Biochemist: A phenylalanine on one of the target's helices has side chains from both helices of our minibinder gathered around it. The target is the Brassica protein BnaC05g51480D, or possibly one domain of it: MTDPYYADIKQWKRDSDRRELVLYAHHCIPKTCACGAPIRVFIDEKGKSYFECTEFEDDGFHIRHGCFNAFEEELEELNEKVAEEAKSQKKMVDEMKKMREDFKLLKELCMEGG

The binder starts as: SAYSLIQIIRGLIRTISILFRLIEVAKEFGISERIIQALQQELRRALKKLRIVLRQLKREEDDDDDDDDDQ

Modelled complex:
Amino acid sequence: MTDPYYADIKQWKRDSDRRELVLYAHHCIPKTCACGAPIRVFIDEKGKSYFECTEFEDDGFHIRHGCFNAFEEELEELNEKVAEEAKSQKKMVDEMKKMREDFKLLKELCMEGG
Amino acid sequence: SAYSLIQIIRGLIRTISILFRLIEVAKEFGISERIIQALQQELRRALKKLRIVLRQLKREEDDDDDDDDDQ
């Protein structure tokens, strides 16, 4: 009979390992292929560069990505994050302006009361 | 070289990631708006550098490839 506590620990570890791989796939090229072998930078005779599994075979289980294309994908994600940051900054400034207006009105009410 | 450009790009991406973390922490701890704006400016500068180096990488890869592609 399988120990339910042991099964839960193994599932949690698999979920954690998958989350780590996804987290780093777009911001830093992973150091390790899903097969466990390392990823190296490889430059072919034509000068094209690749992030490639050292055990690469064309069987769909190994990483091989053009470096330029991988970096373009990361740049696009970073541009989206910058746009989100600019939007958040604008919201903060607008909220500060509203608070200044509210404080001004409060001061006017207190002076009238006096 | 292409290899050197790739290492520069990896470093820029790491710097950008750190700047995002610093901005997030600065906002959470209520650090001054002036410091947050300076970090955001550094973030924009790093992204501009990244675009420039990416163009250089493509240029170097295309120059080596274009000489022999039609053959």

Structural biologist: That is the target's F71, met by binder I6, I9, R10, I13, L54 and L57. All the structures and outcomes here come from computer predictions of the interface, not from measurement.

Biochemist: The first round changes the binder by L47I/D62V. L47 rests against target L78 and V82, while D62 only grazes target K48.

Structural biologist: The pair is predicted to bind more weakly, with no reliable placement on the target. Isoleucine branches near the backbone and may fit less well, but D62V could also contribute.

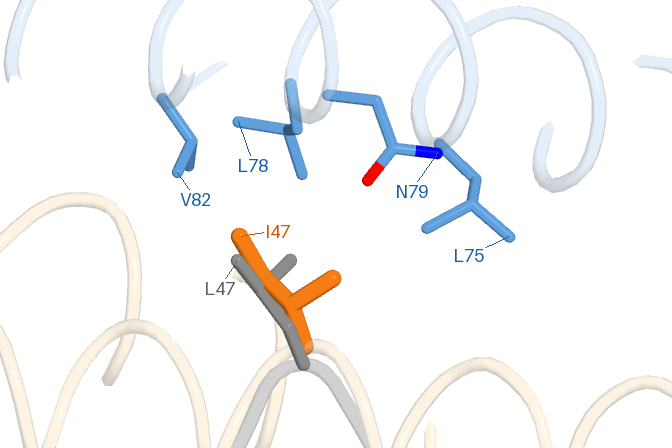
L47I beside target L75, L78, N79 and V82, with the old side chain gray, the new one orange and target residues blue. In every panel, a dashed line is a polar contact in that particular model; the text counts only contacts that most of the models share.

Biochemist: What about R51K/L57F? R51 lies against target L75 and hydrogen-bonds to N79; L57 touches target F68 and F71.

Structural biologist: The prediction is about level, so neither is kept. K51 loses the hydrogen bond, while the larger F57 also reaches target C67.

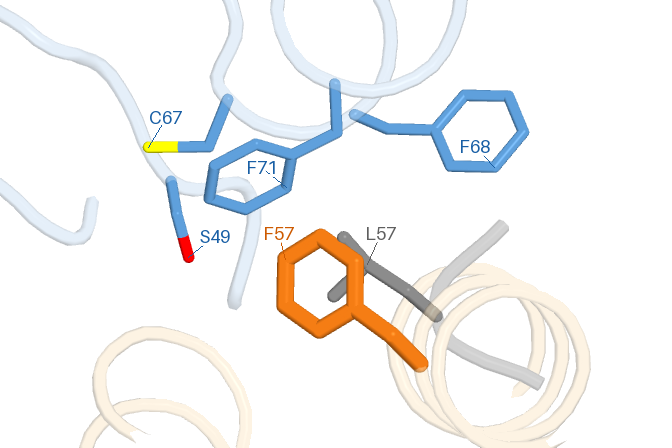
L57F with target S49, C67, F68 and F71.

Biochemist: Next is F20K, replacing a ring that sits against target L78, K81 and V82.

Structural biologist: It comes out behind in the prediction and has no dependable binding position. A positive charge probably suits neither the hydrophobic patch nor the target's nearby lysine.

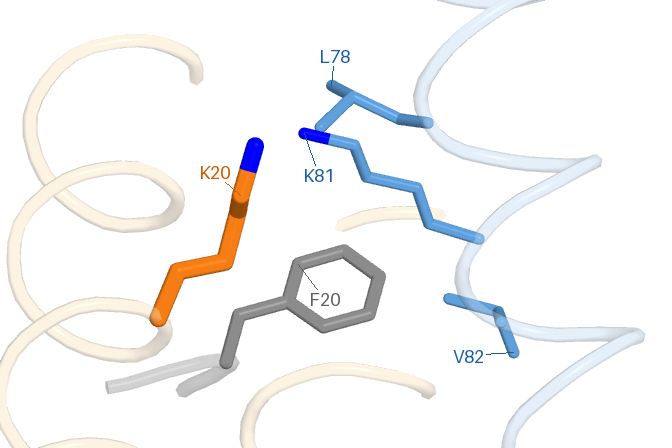
F20K with target L78, K81 and V82.

Biochemist: And R10L/D68A? R10 leans on target F71, and D68 has no consistent partner.

Structural biologist: This is predicted to bind more tightly and becomes the running best. L10 still touches F71, and A68 makes no lasting contact. Leucine plausibly suits an aromatic neighbour without bringing a charge, though the two substitutions aren't separated.

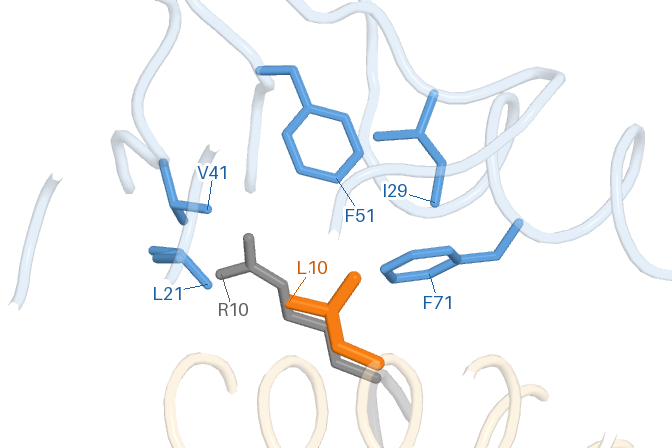
R10L among target L21, I29, V41, F51 and F71.

Biochemist: Q7N shortens a side chain with no regular hold on the target.

Structural biologist: The prediction hardly moves, and Q7 stays. N7 merely brushes target R18, so the position seems peripheral.

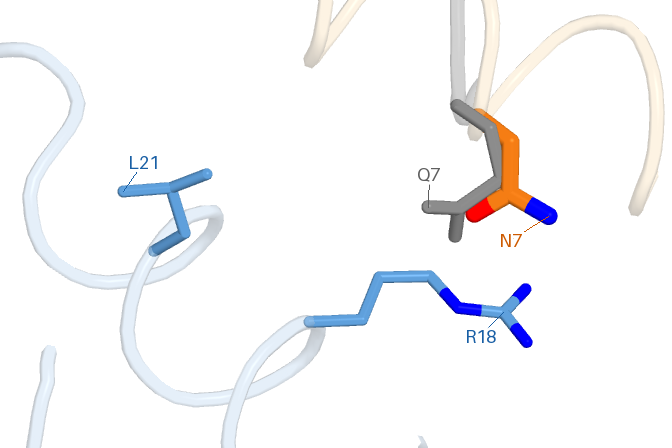
Q7N near target R18 and L21.

Biochemist: How does E33Q/D64A fare? E33 touches target M96, and D64 touches target G47.

Structural biologist: It comes out ahead in the prediction, and both carry forward. Q33 hydrogen-bonds to target Q89, while A64 skims K46 and G47. The new bond may help, as may removing acids from an acid-rich binder.

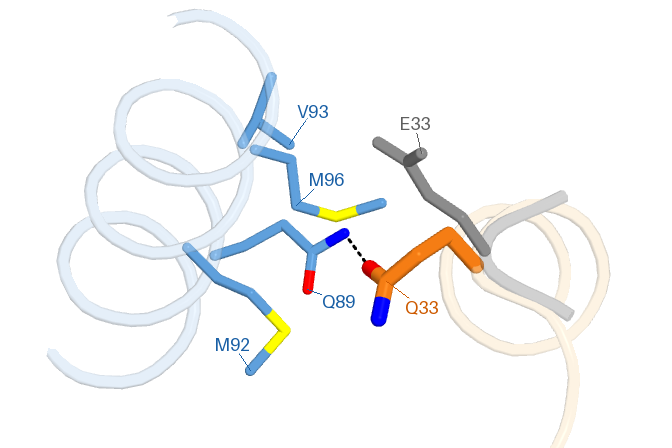
E33Q with target Q89, M92, V93 and M96.

Biochemist: Now R14N/F20L/R51F. R14 has no settled contact, F20 covers target L78, K81 and V82, and R51 meets target L75.

Structural biologist: That variant is predicted to bind much more weakly, and the binder shifts. N14 touches target A25, L20 retains only K81, and F51 finds no stable partner. Binder L47 leaves L78, and Q33 loses its hydrogen bond. With so much moving, no single substitution can be blamed.

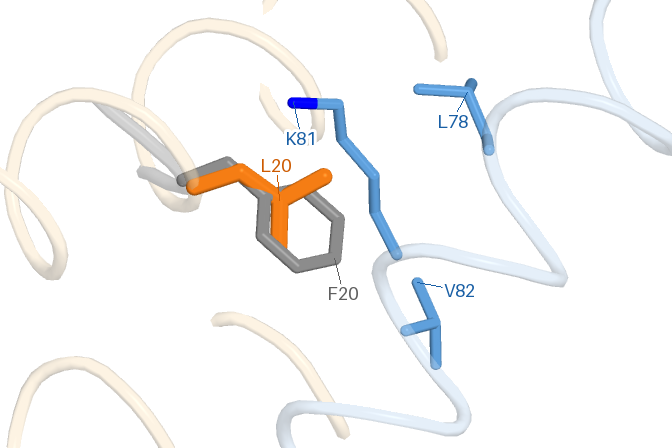
F20L, old and new binders superposed, with target L78, K81 and V82.

Biochemist: Take I9Y/F20Y/L54V. I9 touches target F71, F20 has those same partners, and L54 meets target F68, F71 and E72.

Structural biologist: It falls far behind in the prediction, without a credible pose. Tyrosines add bulk and hydroxyls at largely nonpolar contacts, and valine has less reach than leucine; any of these could spoil the fit.

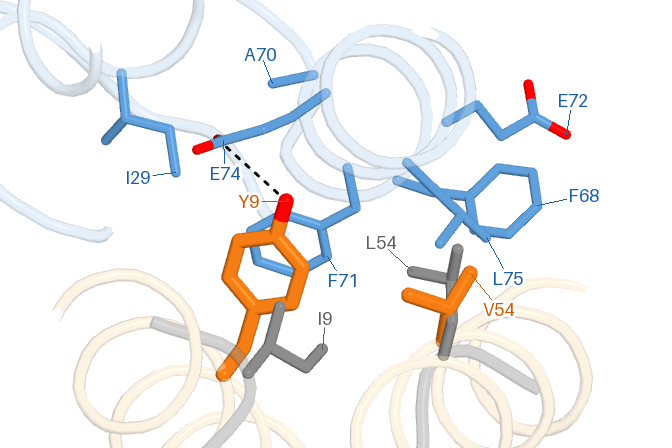
L54V and I9Y with target I29, F68, A70, F71, E72, E74 and L75.

Biochemist: What happens with R21M/E61K? R21 grazes target Y24. E61 lies along target K48 and hydrogen-bonds to S49, including its backbone.

Structural biologist: Predicted binding is much weaker. M21 brushes target V22 and L23, and K61 only just reaches F68. The S49 bonds vanish, as does binder D65's backbone bond to target K46. Reversing the charge beside K48 is the likelier cause.

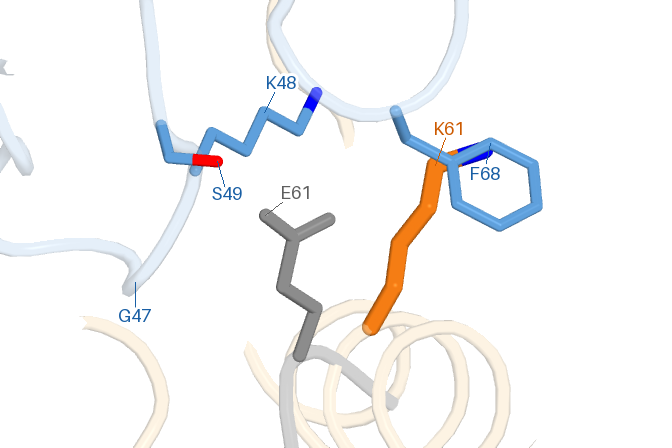
E61K with target G47, K48, S49 and F68.

Biochemist: Then I6A/Q37F. I6 contacts target V41, C67 and F71, while Q37 is just within reach of target Q89.

Structural biologist: The prediction is a draw, so the running best stands. A6 keeps only F71, and F37 settles against Q89, which loses its bond to binder Q33. Binder Y3, L10 and I13 pick up target I43, F51 and H26 respectively, perhaps offsetting the losses.

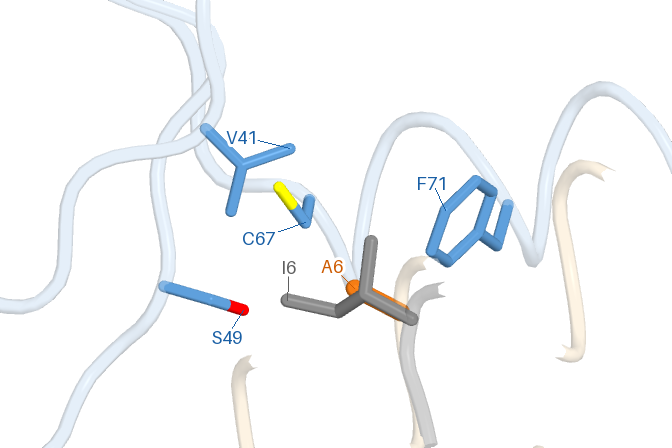
I6A with target V41, S49, C67 and F71.

Biochemist: And S17L/K58I? S17 touches target Y24. K58 rests on target F68, near the like charge of target K48.

Structural biologist: Together they are predicted to bind more weakly. Yet L17 adds target H27, I58 keeps F68, and binder R14 gains a salt bridge to target E20. The contacts don't explain the decline.

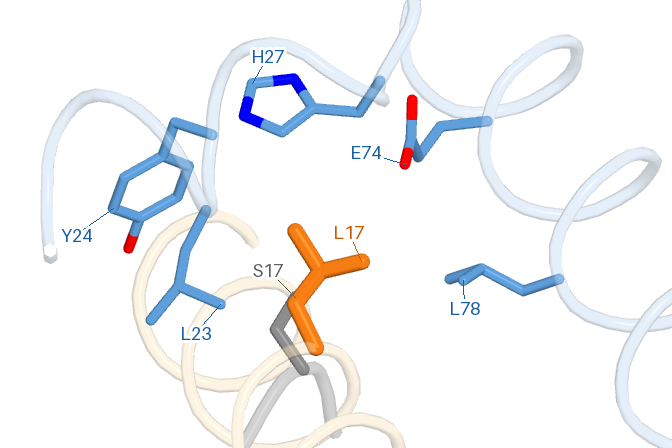
S17L with target L23, Y24, H27, E74 and L78.

Biochemist: What does R51K do alone? In the running best, R51 simply lies against target L75.

Structural biologist: Essentially nothing in the prediction, and arginine stays. Lysine also reaches L75, suggesting either long side chain can supply that contact.

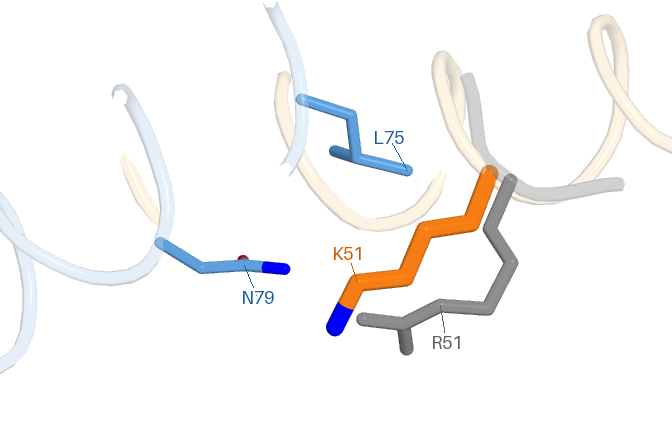
R51K with target L75 and N79.

Biochemist: Consider K27F/L50E. K27 forms a salt bridge with target E85, and L50 touches target L75.

Structural biologist: This comes out far behind in the prediction, with no trustworthy docking. Phenylalanine cannot pair with E85, and glutamate brings charge to a hydrophobic contact. Either could be costly.

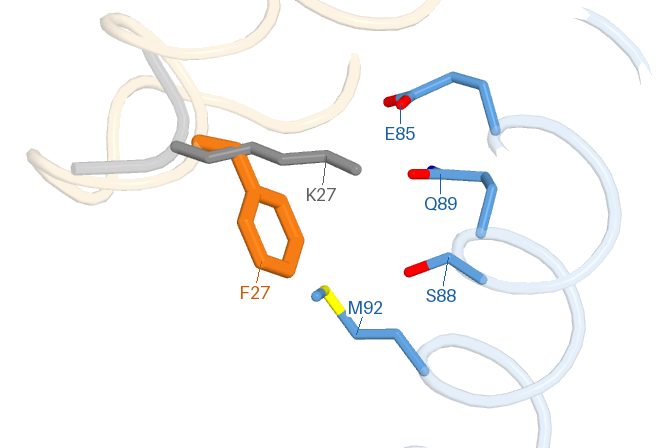
K27F, superposed on the earlier design, with target E85, S88, Q89 and M92.

Biochemist: Next, F20L/L57F/D65M. F20 sits on target L78, K81 and V82, L57 on target F68 and F71, and D65 makes a backbone hydrogen bond with target K46.

Structural biologist: The trio is predicted to bind more tightly and takes over as the running best. L20 holds K81 and V82, F57 adds C67, and M65 lightly touches K46 and K48. Binder I13 gains L78 and I23 gains E85, although a few contacts go, including one E61 bond to S49. The gain may reflect overall repacking, since F20L and L57F each appeared earlier in combinations that brought no improvement.

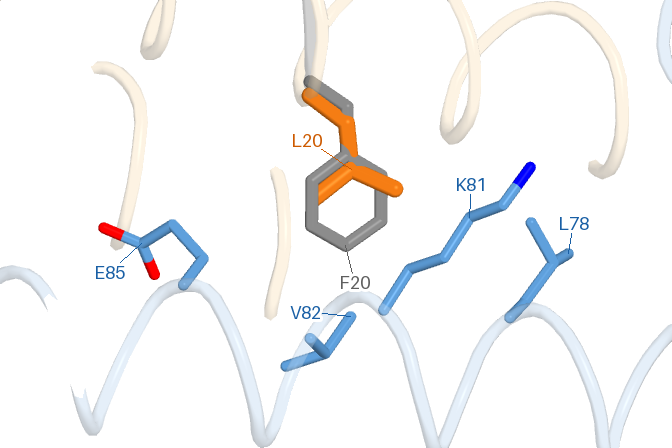
F20L, old and new binders superposed, with target L78, K81, V82 and E85.

Biochemist: How about I6M/I9R/E61I? I6 meets target V41 and F71, I9 meets F71, and E61 touches target K48 and bonds to the S49 backbone.

Structural biologist: It is predicted to bind far more weakly, and its placement is uncertain. Arginine puts charge into the cluster around F71, and isoleucine cannot make glutamate's hydrogen bond. Both are plausible causes.

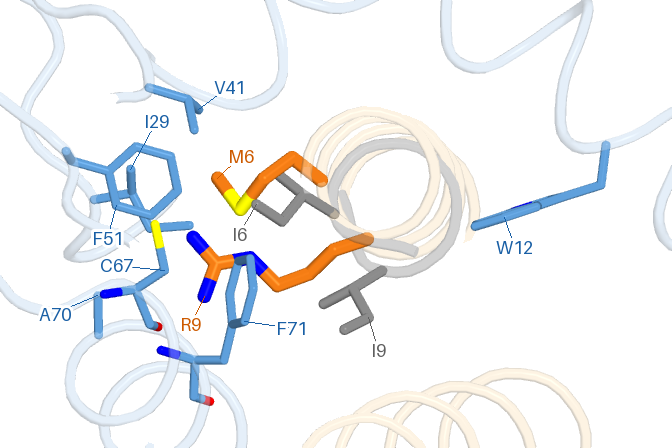
I6M and I9R, superposed on the earlier design, with target W12, I29, V41, F51, C67, A70 and F71.

Biochemist: F29R replaces a ring that makes no persistent target contact.

Structural biologist: Predicted binding is about the same, so F29 remains. R29 finds no partner either, though elsewhere binder D69 pairs with target K46.

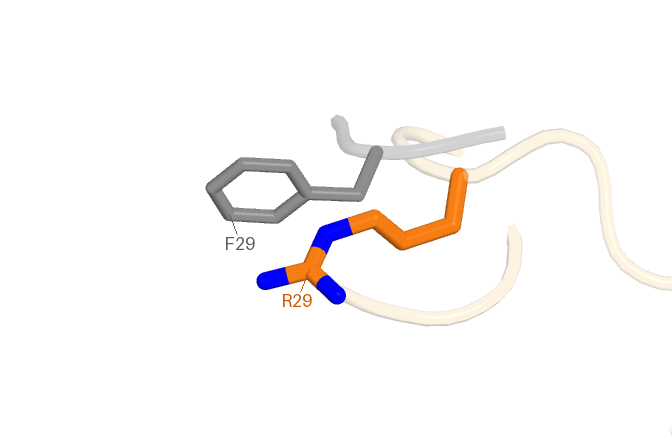
F29R, with no target residue near enough to draw.

Biochemist: What of S17K? The serine now hydrogen-bonds to target H27.

Structural biologist: Lysine comes out ahead in the prediction and joins the running best. It forms a salt bridge with target E74 and lies along L78, while binder I13 leaves L78 and L50 leaves L75. Its long nonpolar stem and charged tip seem to suit this spot, offering an ion pair that serine and leucine cannot.

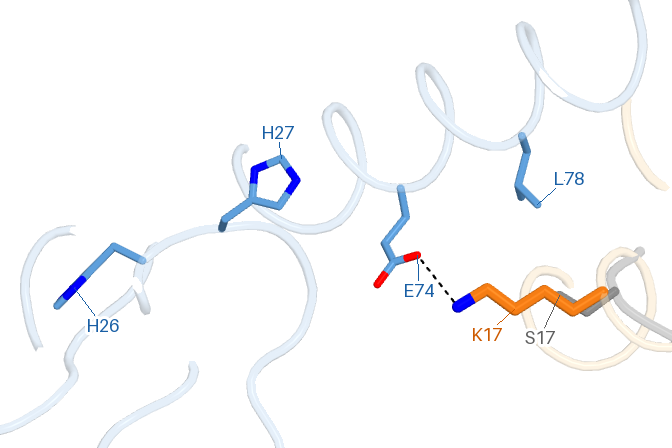
S17K with target H26, H27, E74 and L78.

Biochemist: And Y3F/I9L/K17S? Y3 touches target V41, I9 touches target F71, and K17 has its E74 and L78 contacts.

Structural biologist: Weaker binding is predicted, so these are dropped. F3 and L9 keep their partners, but S17 only grazes L78, and binder F57 loses F71. Giving up the E74 salt bridge probably contributes, consistent with the previous round.

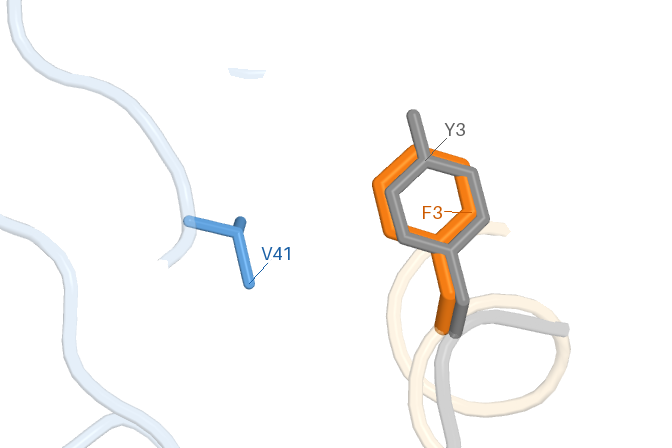
Y3F, old and new binders superposed, with target V41.

Biochemist: Which design is best overall?

Structural biologist: The one carrying R10L/S17K/F20L/E33Q/L57F/D64A/D65M/D68A. It has a confidently modelled interface and is predicted to bind far more tightly than the start: SAYSLIQIILGLIRTIKILLRLIEVAKEFGISQRIIQALQQELRRALKKLRIVLRQFKREEDDAMDDADDQ

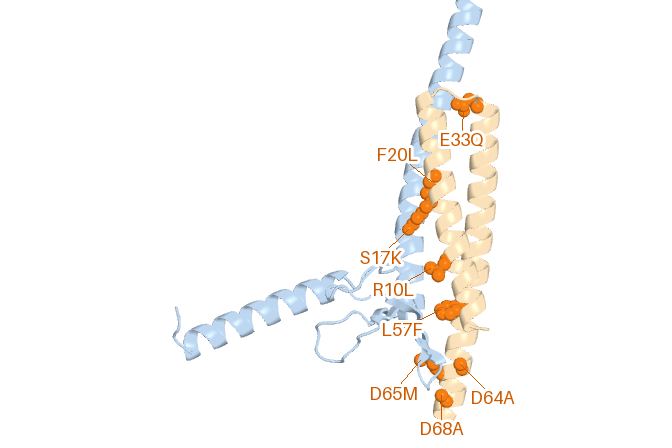
The final complex, target pale blue and binder pale orange, with side chains that differ from the start as orange spheres.

Biochemist: So what does this target want from a binder?

Structural biologist: The predictions favor hydrophobic side chains around target F68 and F71, from binder I6, I9, L10, L54 and F57, with some room for variation at 6 and 57. They favor continuing that surface over target L78 and V82 with binder I16, L20, L43 and L47.

At the edges, they favor matched polar partners: binder K17 for target E74, K27 for E85, Q33 for Q89, and E61 for K48 and S49. Binder position 51 takes arginine or lysine, while 7 and 29 tolerate the changes tried.

They disfavor lysine at binder position 20. Charges at 9 or 50, tyrosines at 9 or 20, and replacing K27 or E61 also look worth avoiding, though that evidence comes only from combined substitutions.